The target was GTP cyclohydrolase from Bacteroidota: MAFIFPKTLEECFKQIDGFWHDSIKVKVKQWTEDEFSGKAHHGFGMWLRNNWQLWGGSRLSKYFNNLGIFHPDDMSGIILDSYHRYLTGKEIKLEEQINFYQEYWRNANEQNKKK

The starting nanobody, numbered sequentially along its chain: QVQLVESGGGLVQAGGSLRLSCAVSGRTLSDLDMGWFRQAPGKEREFVAGILQSINLEYVADSAKGRFTISRDNAKNSVYLQMDSLKPEDTALYYCAARLSDIPKNPLDPDEYDYWGQGTQVTVSS

Predicted structure:
């Protein structure tokens, strides 16, 4: 079975589930979502950005672009937060996550225009 | 190119403590997933503790939980295994192992590690 790049958020979960032993997942579940995202951002998050081509040219980056997410850091942030929610049995709330990043960039753009 | 040198093994009575060290050269510790494995005579090599660098996770096997602690010192490019409340069942040759932290892997599987030290003997007498 060849290494297949994920095309959707659910495919991301299935691949990440295959990476780590269940006992590691038990340890990750003991962290808060923010702790996991922070601990993973520079290492595992960078791996995701590079190896799943989140900077562009992949079906996964297009999946996020179609949802209104364009920055690879935001894409990997959504993947990490959503995976932790998936592990801990919480609702993914993808639309809330998307709205958060869209509002962040909208506000940043508005502030740049005022100068 | 990565070289690992273990030290700190020895003979200790049950209930005692030892601290193993693994000095790493050839790569900075921040590039590596690290593992401690042990092998008793006639048994297969088993996972003891490890560091999954990509998510900053320090992990200890169930058999050692509450008794062993893995830690790292980036300035000395070294990894440590603090072993407390030692039991005769802990008697084994202890190995430090490493792999490049570029792909998430199963840290419990010795086949996932590319670099190995020569081992340091720990003997726990009753």
């Amino acid at each position: 079975m060849a290494f297949i790049f994920p095309k959707t958020l659910e495919e991301c979960f299935k691949q990440i589930d295959g990476f780590w032993h269940d006992s590691i997942k038990v340890k990750v579940k003991q962290w808060t979502e923010d702790e996991f995202s922070g601990k993973a951002h520079h290492g595992f998050g960078m791996w995701l950005r590079n190896n799943w081509q989140l900077w562009g040219g992949s079906r996964l980056s297009k999946y996020f672009n179609n949802l209104g997410i364009f920055h690879p850091d935001d894409m990997s942030g959504i993947i990490l937060d959503s995976y932790h929610r998936y592990l801990t049995g919480k609702e993914i709330k993808l639309e809330e996550q998307i709205n958060f990043y869209q509002e962040y960039w909208r506000n940043a753009n508005e502030q740049n225009k005022k100068k | 190119q990565v070289q690992l040198v273990e030290s700190g093994g020895g003979l200790v009575q049950a209930g005692g403590s030892l601290r193993l060290s693994c000095a790493v050269s050839g790569r900075t510790l921040s590039d590596l997933d690290m593992g401690w494995f042990r092998q008793a005579p006639g048994k297969e090599r088993e996972f003891v503790a490890g560091i999954l660098q990509s998510i900053n996770l320090e992990y200890v096997a169930d058999s050692a939980k509450g008794r062993f602690t893995i830690s790292r010192d980036n300035a000395k490019n070294s990894v440590y295994l603090q072993m407390d409340s030692l039991k005769p069942e802990d008697t084994a040759l202890y190995y430090c192992a490493a792999r490049l932290s570029d792909i998430p892997k199963n840290p419990l599987d010795p086949d996932e590690y590319d670099y190995w030290g020569q081992g340091t003997q720990v003997t726990v007498s009753s």

Binding was never measured; all structures and outcomes here are computed predictions.

## Variant 1

Replacing I with F at position 55 and N with D at 106 was predicted to leave the binder far less able to bind. In CDR2, I55 had nestled against target W20, A40 and F44; in CDR3, N106 had touched target H21. No reliable pose emerged, perhaps because the ring crowded a site suited to isoleucine.

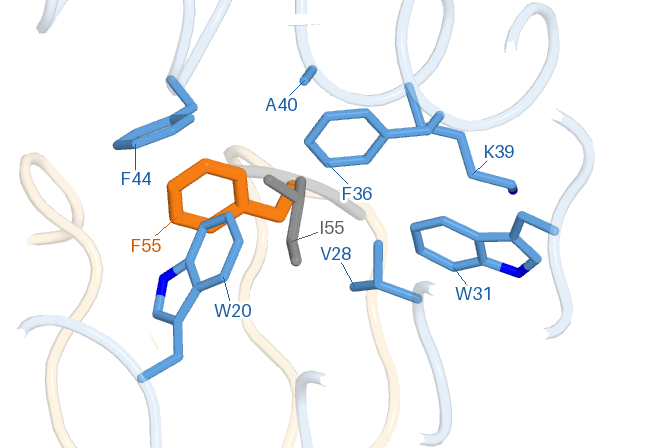
I to F at 55, overlaid on the earlier pose near target W20, A40 and F44 (old side chain gray, new orange, target blue). These views use one predicted model apiece and draw its polar contacts as dashes; a bond that most other predictions lack is treated as absent in the text.

## Variant 2

Relative to the current lead, L to N at position 57 and P to V at 104 greatly weakened the modelled association. L57 had covered target I24, K27 and W31, while P104 lay against target F19, F44 and W47. The complex was uncertain, but a polar amide would seem a poor match for leucine's largely nonpolar surroundings.

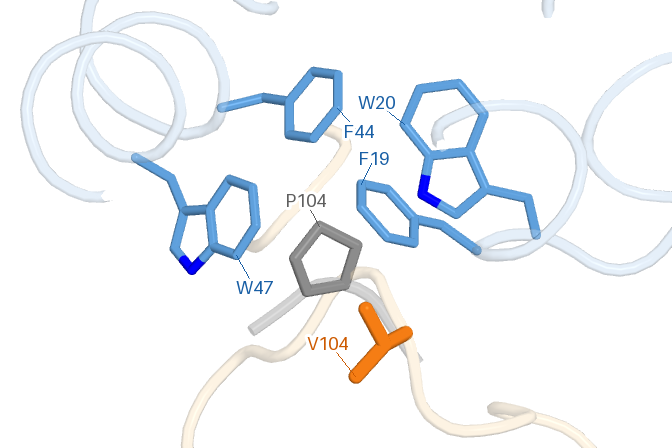
P to V at 104, overlaid on the earlier pose beside target F19, F44 and W47.

## Variant 3

With S to N at position 54, E to D at 58 and K to L at 105, the binder was expected to associate far less readily. S54 had shared a backbone hydrogen bond with target F44, whereas E58 and K105 only grazed target K27 and F19, respectively. Without a dependable pose, the loss went unexplained.

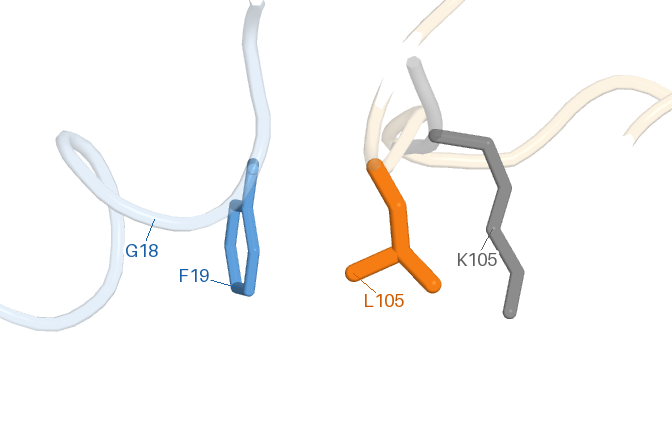
K to L at 105, overlaid on the earlier pose near target G18 and F19.

## Variant 4

The computed effect of N to Y at position 56, Y to F at 59 and P to W at 104 was strongly unfavorable. N56 had hydrogen-bonded to the backbone of target K39, and Y59 to target S23. The binder could not be placed reliably; losing those bonds or forcing tryptophan into proline's space might have contributed.

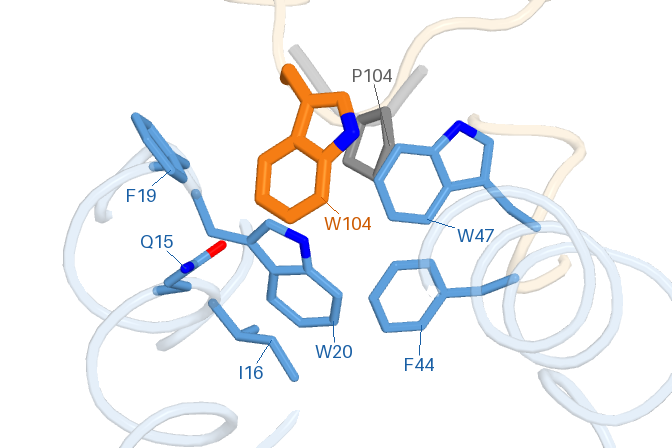
P to W at 104, with target F19, W20, F44 and W47.

## Variant 5

Engineering in N to K at position 56, I to T at 103 and N to H at 106 made a much looser predicted partner. The original residues had met target K39, W47 and H21, respectively. Although the new pose was uncertain, lysine might have repelled K39, and threonine offered W47 less nonpolar surface.

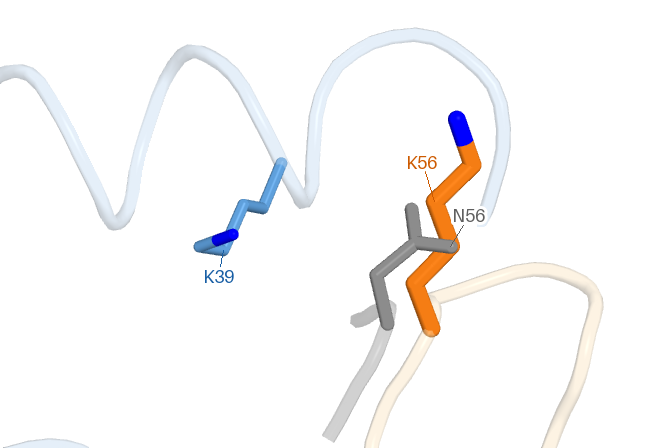
N to K at 56, with target K39.

## Variant 6

S to L at position 54 with N to D at 106 was thought to leave the binder better able to bind. L54 kept the backbone bond to target F44 and added contact with target G43, whose lack of a side chain plausibly made room. D106 only brushed target H21.

Elsewhere, binder D102 gained a hydrogen bond to target W47, I103 reached target W20 and P107 reached target H21, while I55 left target A40 and P104 left target F44. Both replacements entered the new lead, showing that D106, also present in variant 1, could be tolerated.

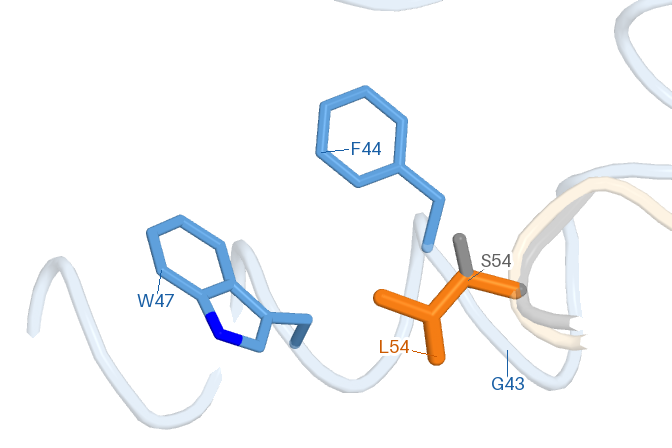
S to L at 54, with target G43, F44 and W47.

## Variant 7

Against this new lead, L to I at position 54, L to S at 57 and L to R at 108 sharply weakened the predicted association. L108 had only skimmed target S23, but the other leucines covered target G43 and F44, and I24, K27 and W31. No trustworthy pose resulted; serine was probably too small to cover the latter patch.

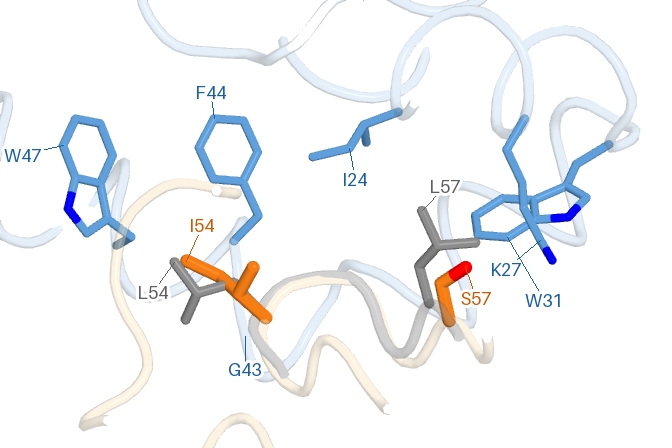
L to I at 54 and L to S at 57, with target I24, K27, W31 and F44.

## Variant 8

A binder carrying L to I at position 54, I to T at 55 and N to L at 56 was predicted to associate much less readily. Its placement was uncertain. Threonine would bring a hydroxyl to target W20 and F44, where I55 had rested, and leucine's side chain could not reproduce a hydrogen bond to target K39.

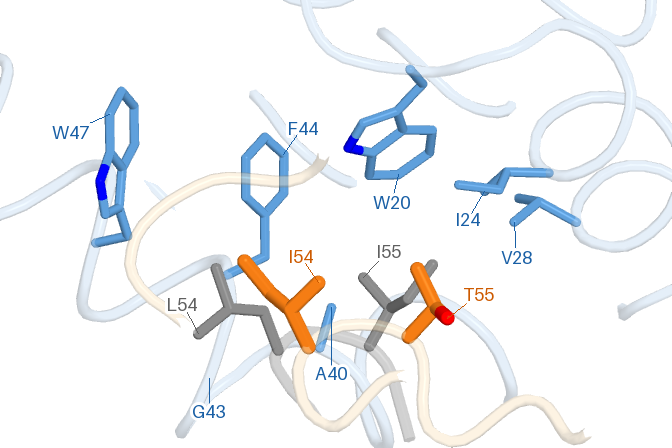
L to I at 54 and I to T at 55, with target W20, G43 and F44.

## Variant 9

L to I at position 29, Q to W at 53 and I to F at 103 together had a favorable computed effect. Position 29, in CDR1, stayed clear of the interface. Unlike glutamine, W53 reached target G43. F103 met the same target residues as isoleucine, F19, W20, F44 and W47, perhaps filling this aromatic cluster more fully.

Binder D102 lost its hydrogen bond to target W47, and P104 lost contact with target W20. All three replacements were carried forward, their individual contributions unresolved.

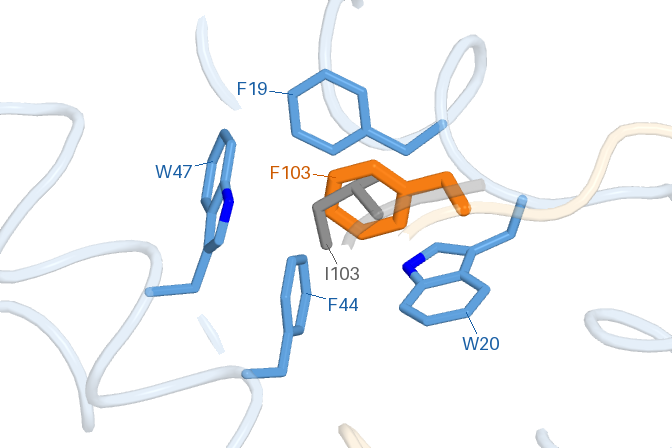
I to F at 103, with target F19, W20, F44 and W47.

## Variant 10

Introducing L to I at position 54, L to F at 57 and F to W at 103 gave a far looser partner in the model. No convincing pose remained. The current lead's L54 and F103 both touched target W20 and F44, so reshaping them together may have spoiled a shared fit.

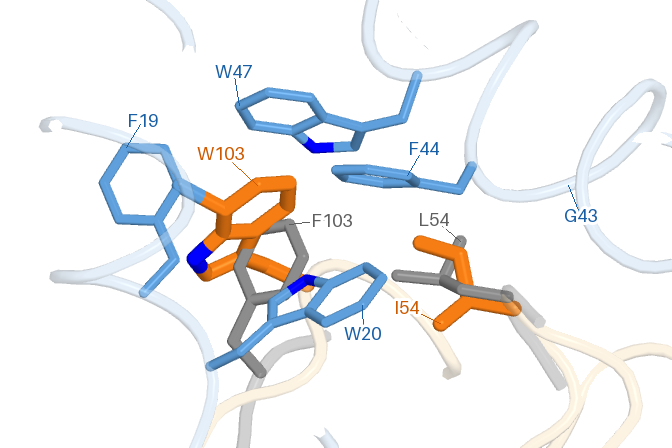
L to I at 54 and F to W at 103, with target F19, W20, F44 and W47.

## Variant 11

L to K at position 54 and P to L at 104 were expected to leave the binder much less able to bind. The complex was poorly defined. P104 no longer made lasting contact, though it may have stiffened CDR3; lysine would place a charge where L54 had met target W20, G43 and F44.

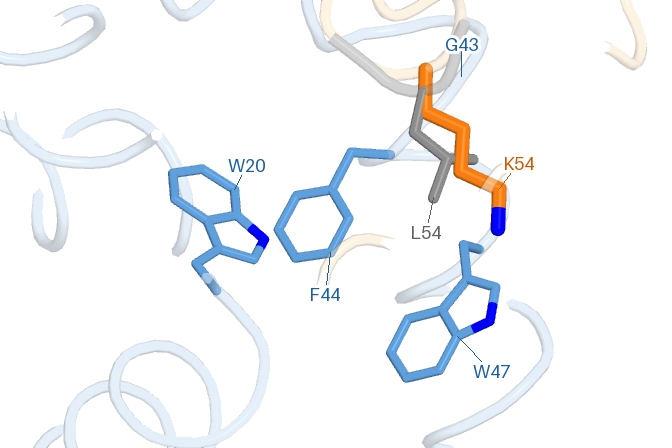
L to K at 54, with target W20, G43 and F44.

## Variant 12

Compared with the current lead, Y to S at position 59 and P to K at 107 greatly weakened the computed association. S59 lost tyrosine's hydrogen bond to target S23 and its packing against target I24 and K27. Whereas P107 had rested on target H21 and I24, K107 sat near target K27, suggesting repulsion between positive charges.

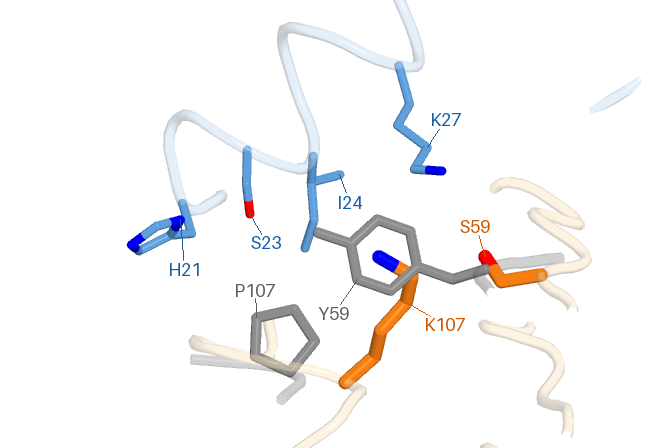
P to K at 107 and Y to S at 59, with target H21, S23, I24 and K27.

## Variant 13

With L to F at position 52, L to R at 54 and Y to H at 59, predicted association came far less readily. L52 and Y59 had both touched target I24. The pose was unreliable, but arginine, like lysine earlier, seemed ill suited to the nonpolar site around target F44.

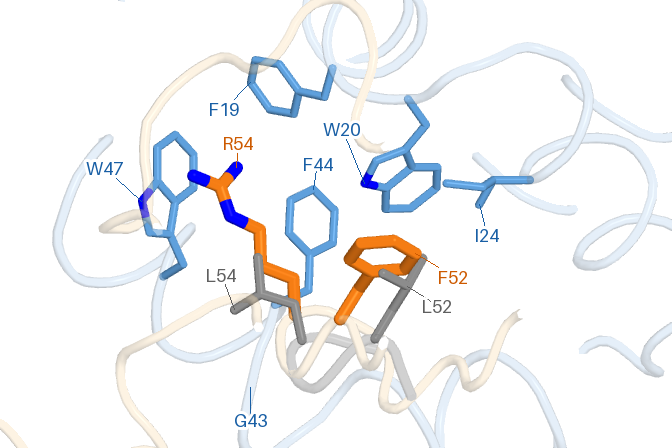
L to R at 54 and L to F at 52, with target W20, I24 and F44.

## Variant 14

The modelled effect of L to V at position 57, Y to K at 59 and F to L at 103 was highly unfavorable. No dependable complex formed. Smaller side chains may have underfilled the sites beside target W31 and W47, while K59 risked repelling target K27, which tyrosine had covered.

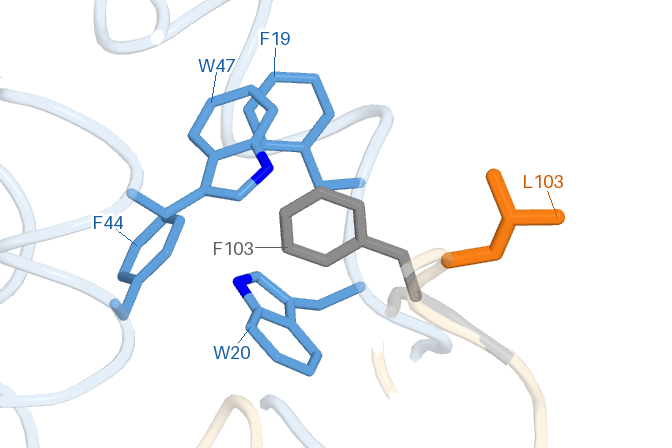
F to L at 103, overlaid on the earlier pose among target F19, W20, F44 and W47.

## Variant 15

Building in L to I at position 54 and L to F at 57 made a much looser predicted partner. I54 retained the backbone bond to target F44 but lost target W20, possibly because isoleucine branches nearer the backbone. F57 kept target K27 and W31 but lost I24. Binder N56 also let go of target K39, although D106 gained contact with target H21.

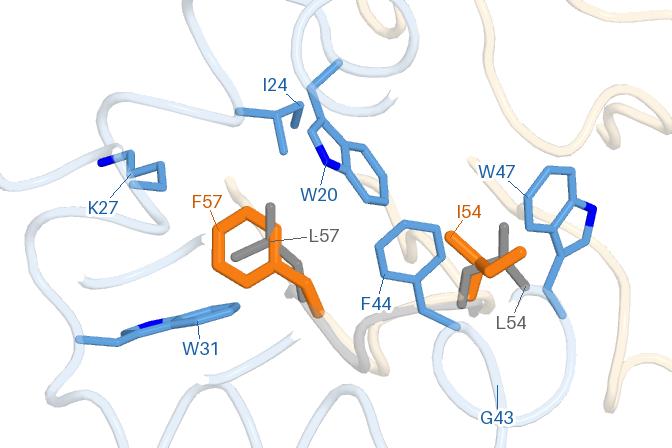
L to I at 54 and L to F at 57, with target W20, I24, W31 and F44.

## Variant 16

L to K at position 52 and Y to T at 59 were thought to leave the binder far less able to bind. Its position was uncertain. Lysine would put a charge against target I24, leucine's partner, and threonine probably lacked tyrosine's reach toward target S23 and K27.

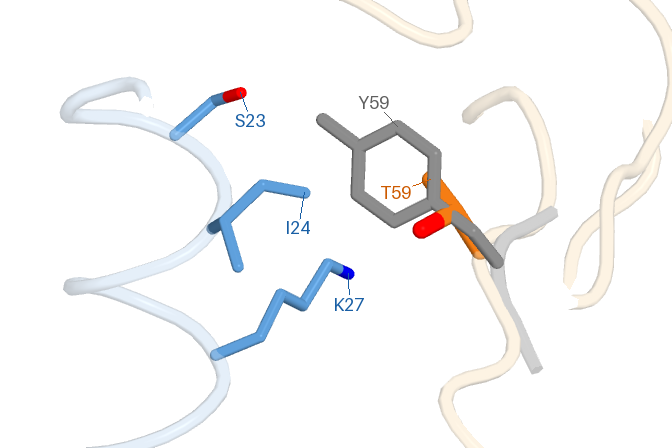
Y to T at 59, overlaid on the earlier pose near target S23, I24 and K27.

## Variant 17

Relative to the current lead, N to T at position 56 and F to I at 103 weakened the predicted association. T56 preserved the hydrogen bond to target K39, but I103 held only target F19 and W47, losing W20 and F44. Binder D106 replaced P107 against target H21. The reduced coverage at 103 seemed the likelier cause.

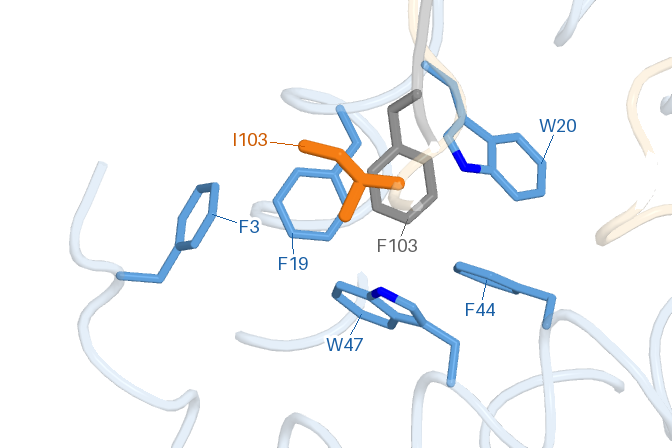
F to I at 103, with target F19, W20, F44 and W47.

## Variant 18

The binder with D to T at position 31, L to Y at 57 and Y to M at 113 was expected to associate more readily. Positions 31 and 113 made no lasting contact before or after. Y57 kept all of leucine's target partners, I24, K27 and W31, including the one F57 had missed; its hydroxyl may have suited this partly polar edge.

Binder W53 gained target M46, L54 gained target W47, and I55 exchanged target F44 for W31, while N56 lost its hydrogen bond to target K39. All three replacements were kept, though none could be credited alone.

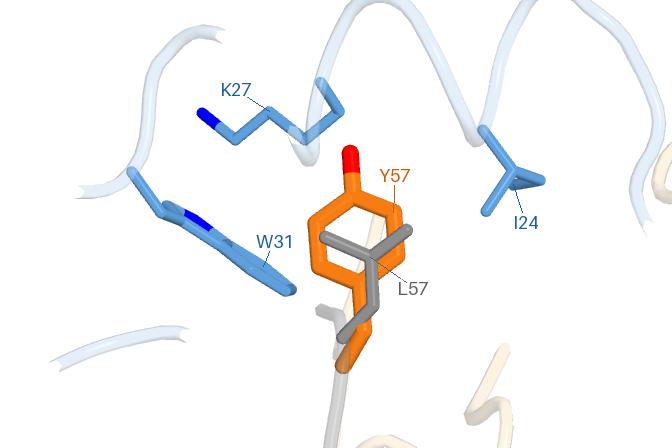
L to Y at 57, with target I24, K27 and W31.

## What the predictions favored

Variant 18 was the best overall, with a confidently modelled interface and far better predicted binding than the start: QVQLVESGGGLVQAGGSLRLSCAVSGRTISTLDMGWFRQAPGKEREFVAGILWLINYEYVADSAKGRFTISRDNAKNSVYLQMDSLKPEDTALYYCAARLSDFPKDPLDPDEMDYWGQGTQVTVSS

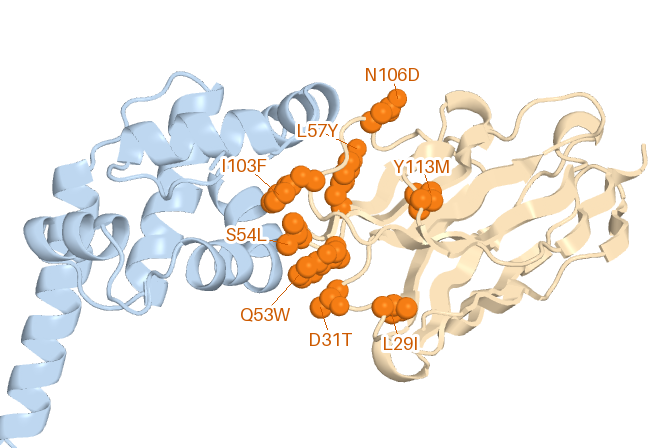
The final complex, with the target pale blue, the binder pale orange and side chains differing from the start as orange spheres.

The predictions favored nonpolar coverage of the target's helices, chiefly by CDR2. Leucine at binder position 54 lay against target W20, G43, F44 and W47 and held a backbone hydrogen bond to F44. From CDR3, phenylalanine at 103 filled the adjoining aromatic cluster, including target F19. Around them, the model favored tryptophan at 53 over target G43 and M46, isoleucine at 55 against target W20 and W31, and tyrosine at 57 across target I24, K27 and W31. Compact nonpolar L52 and P107 covered target I24, and polar N56 met target K39.

Because replacements always came in groups, the cautions were inferences. The predictions disfavored charge or isoleucine at 54, small or amide side chains at 57, departures from phenylalanine at 103, and lysine near target K27 or K39. Every variant replacing Y59 also fared poorly, although that residue was not among the final contacts.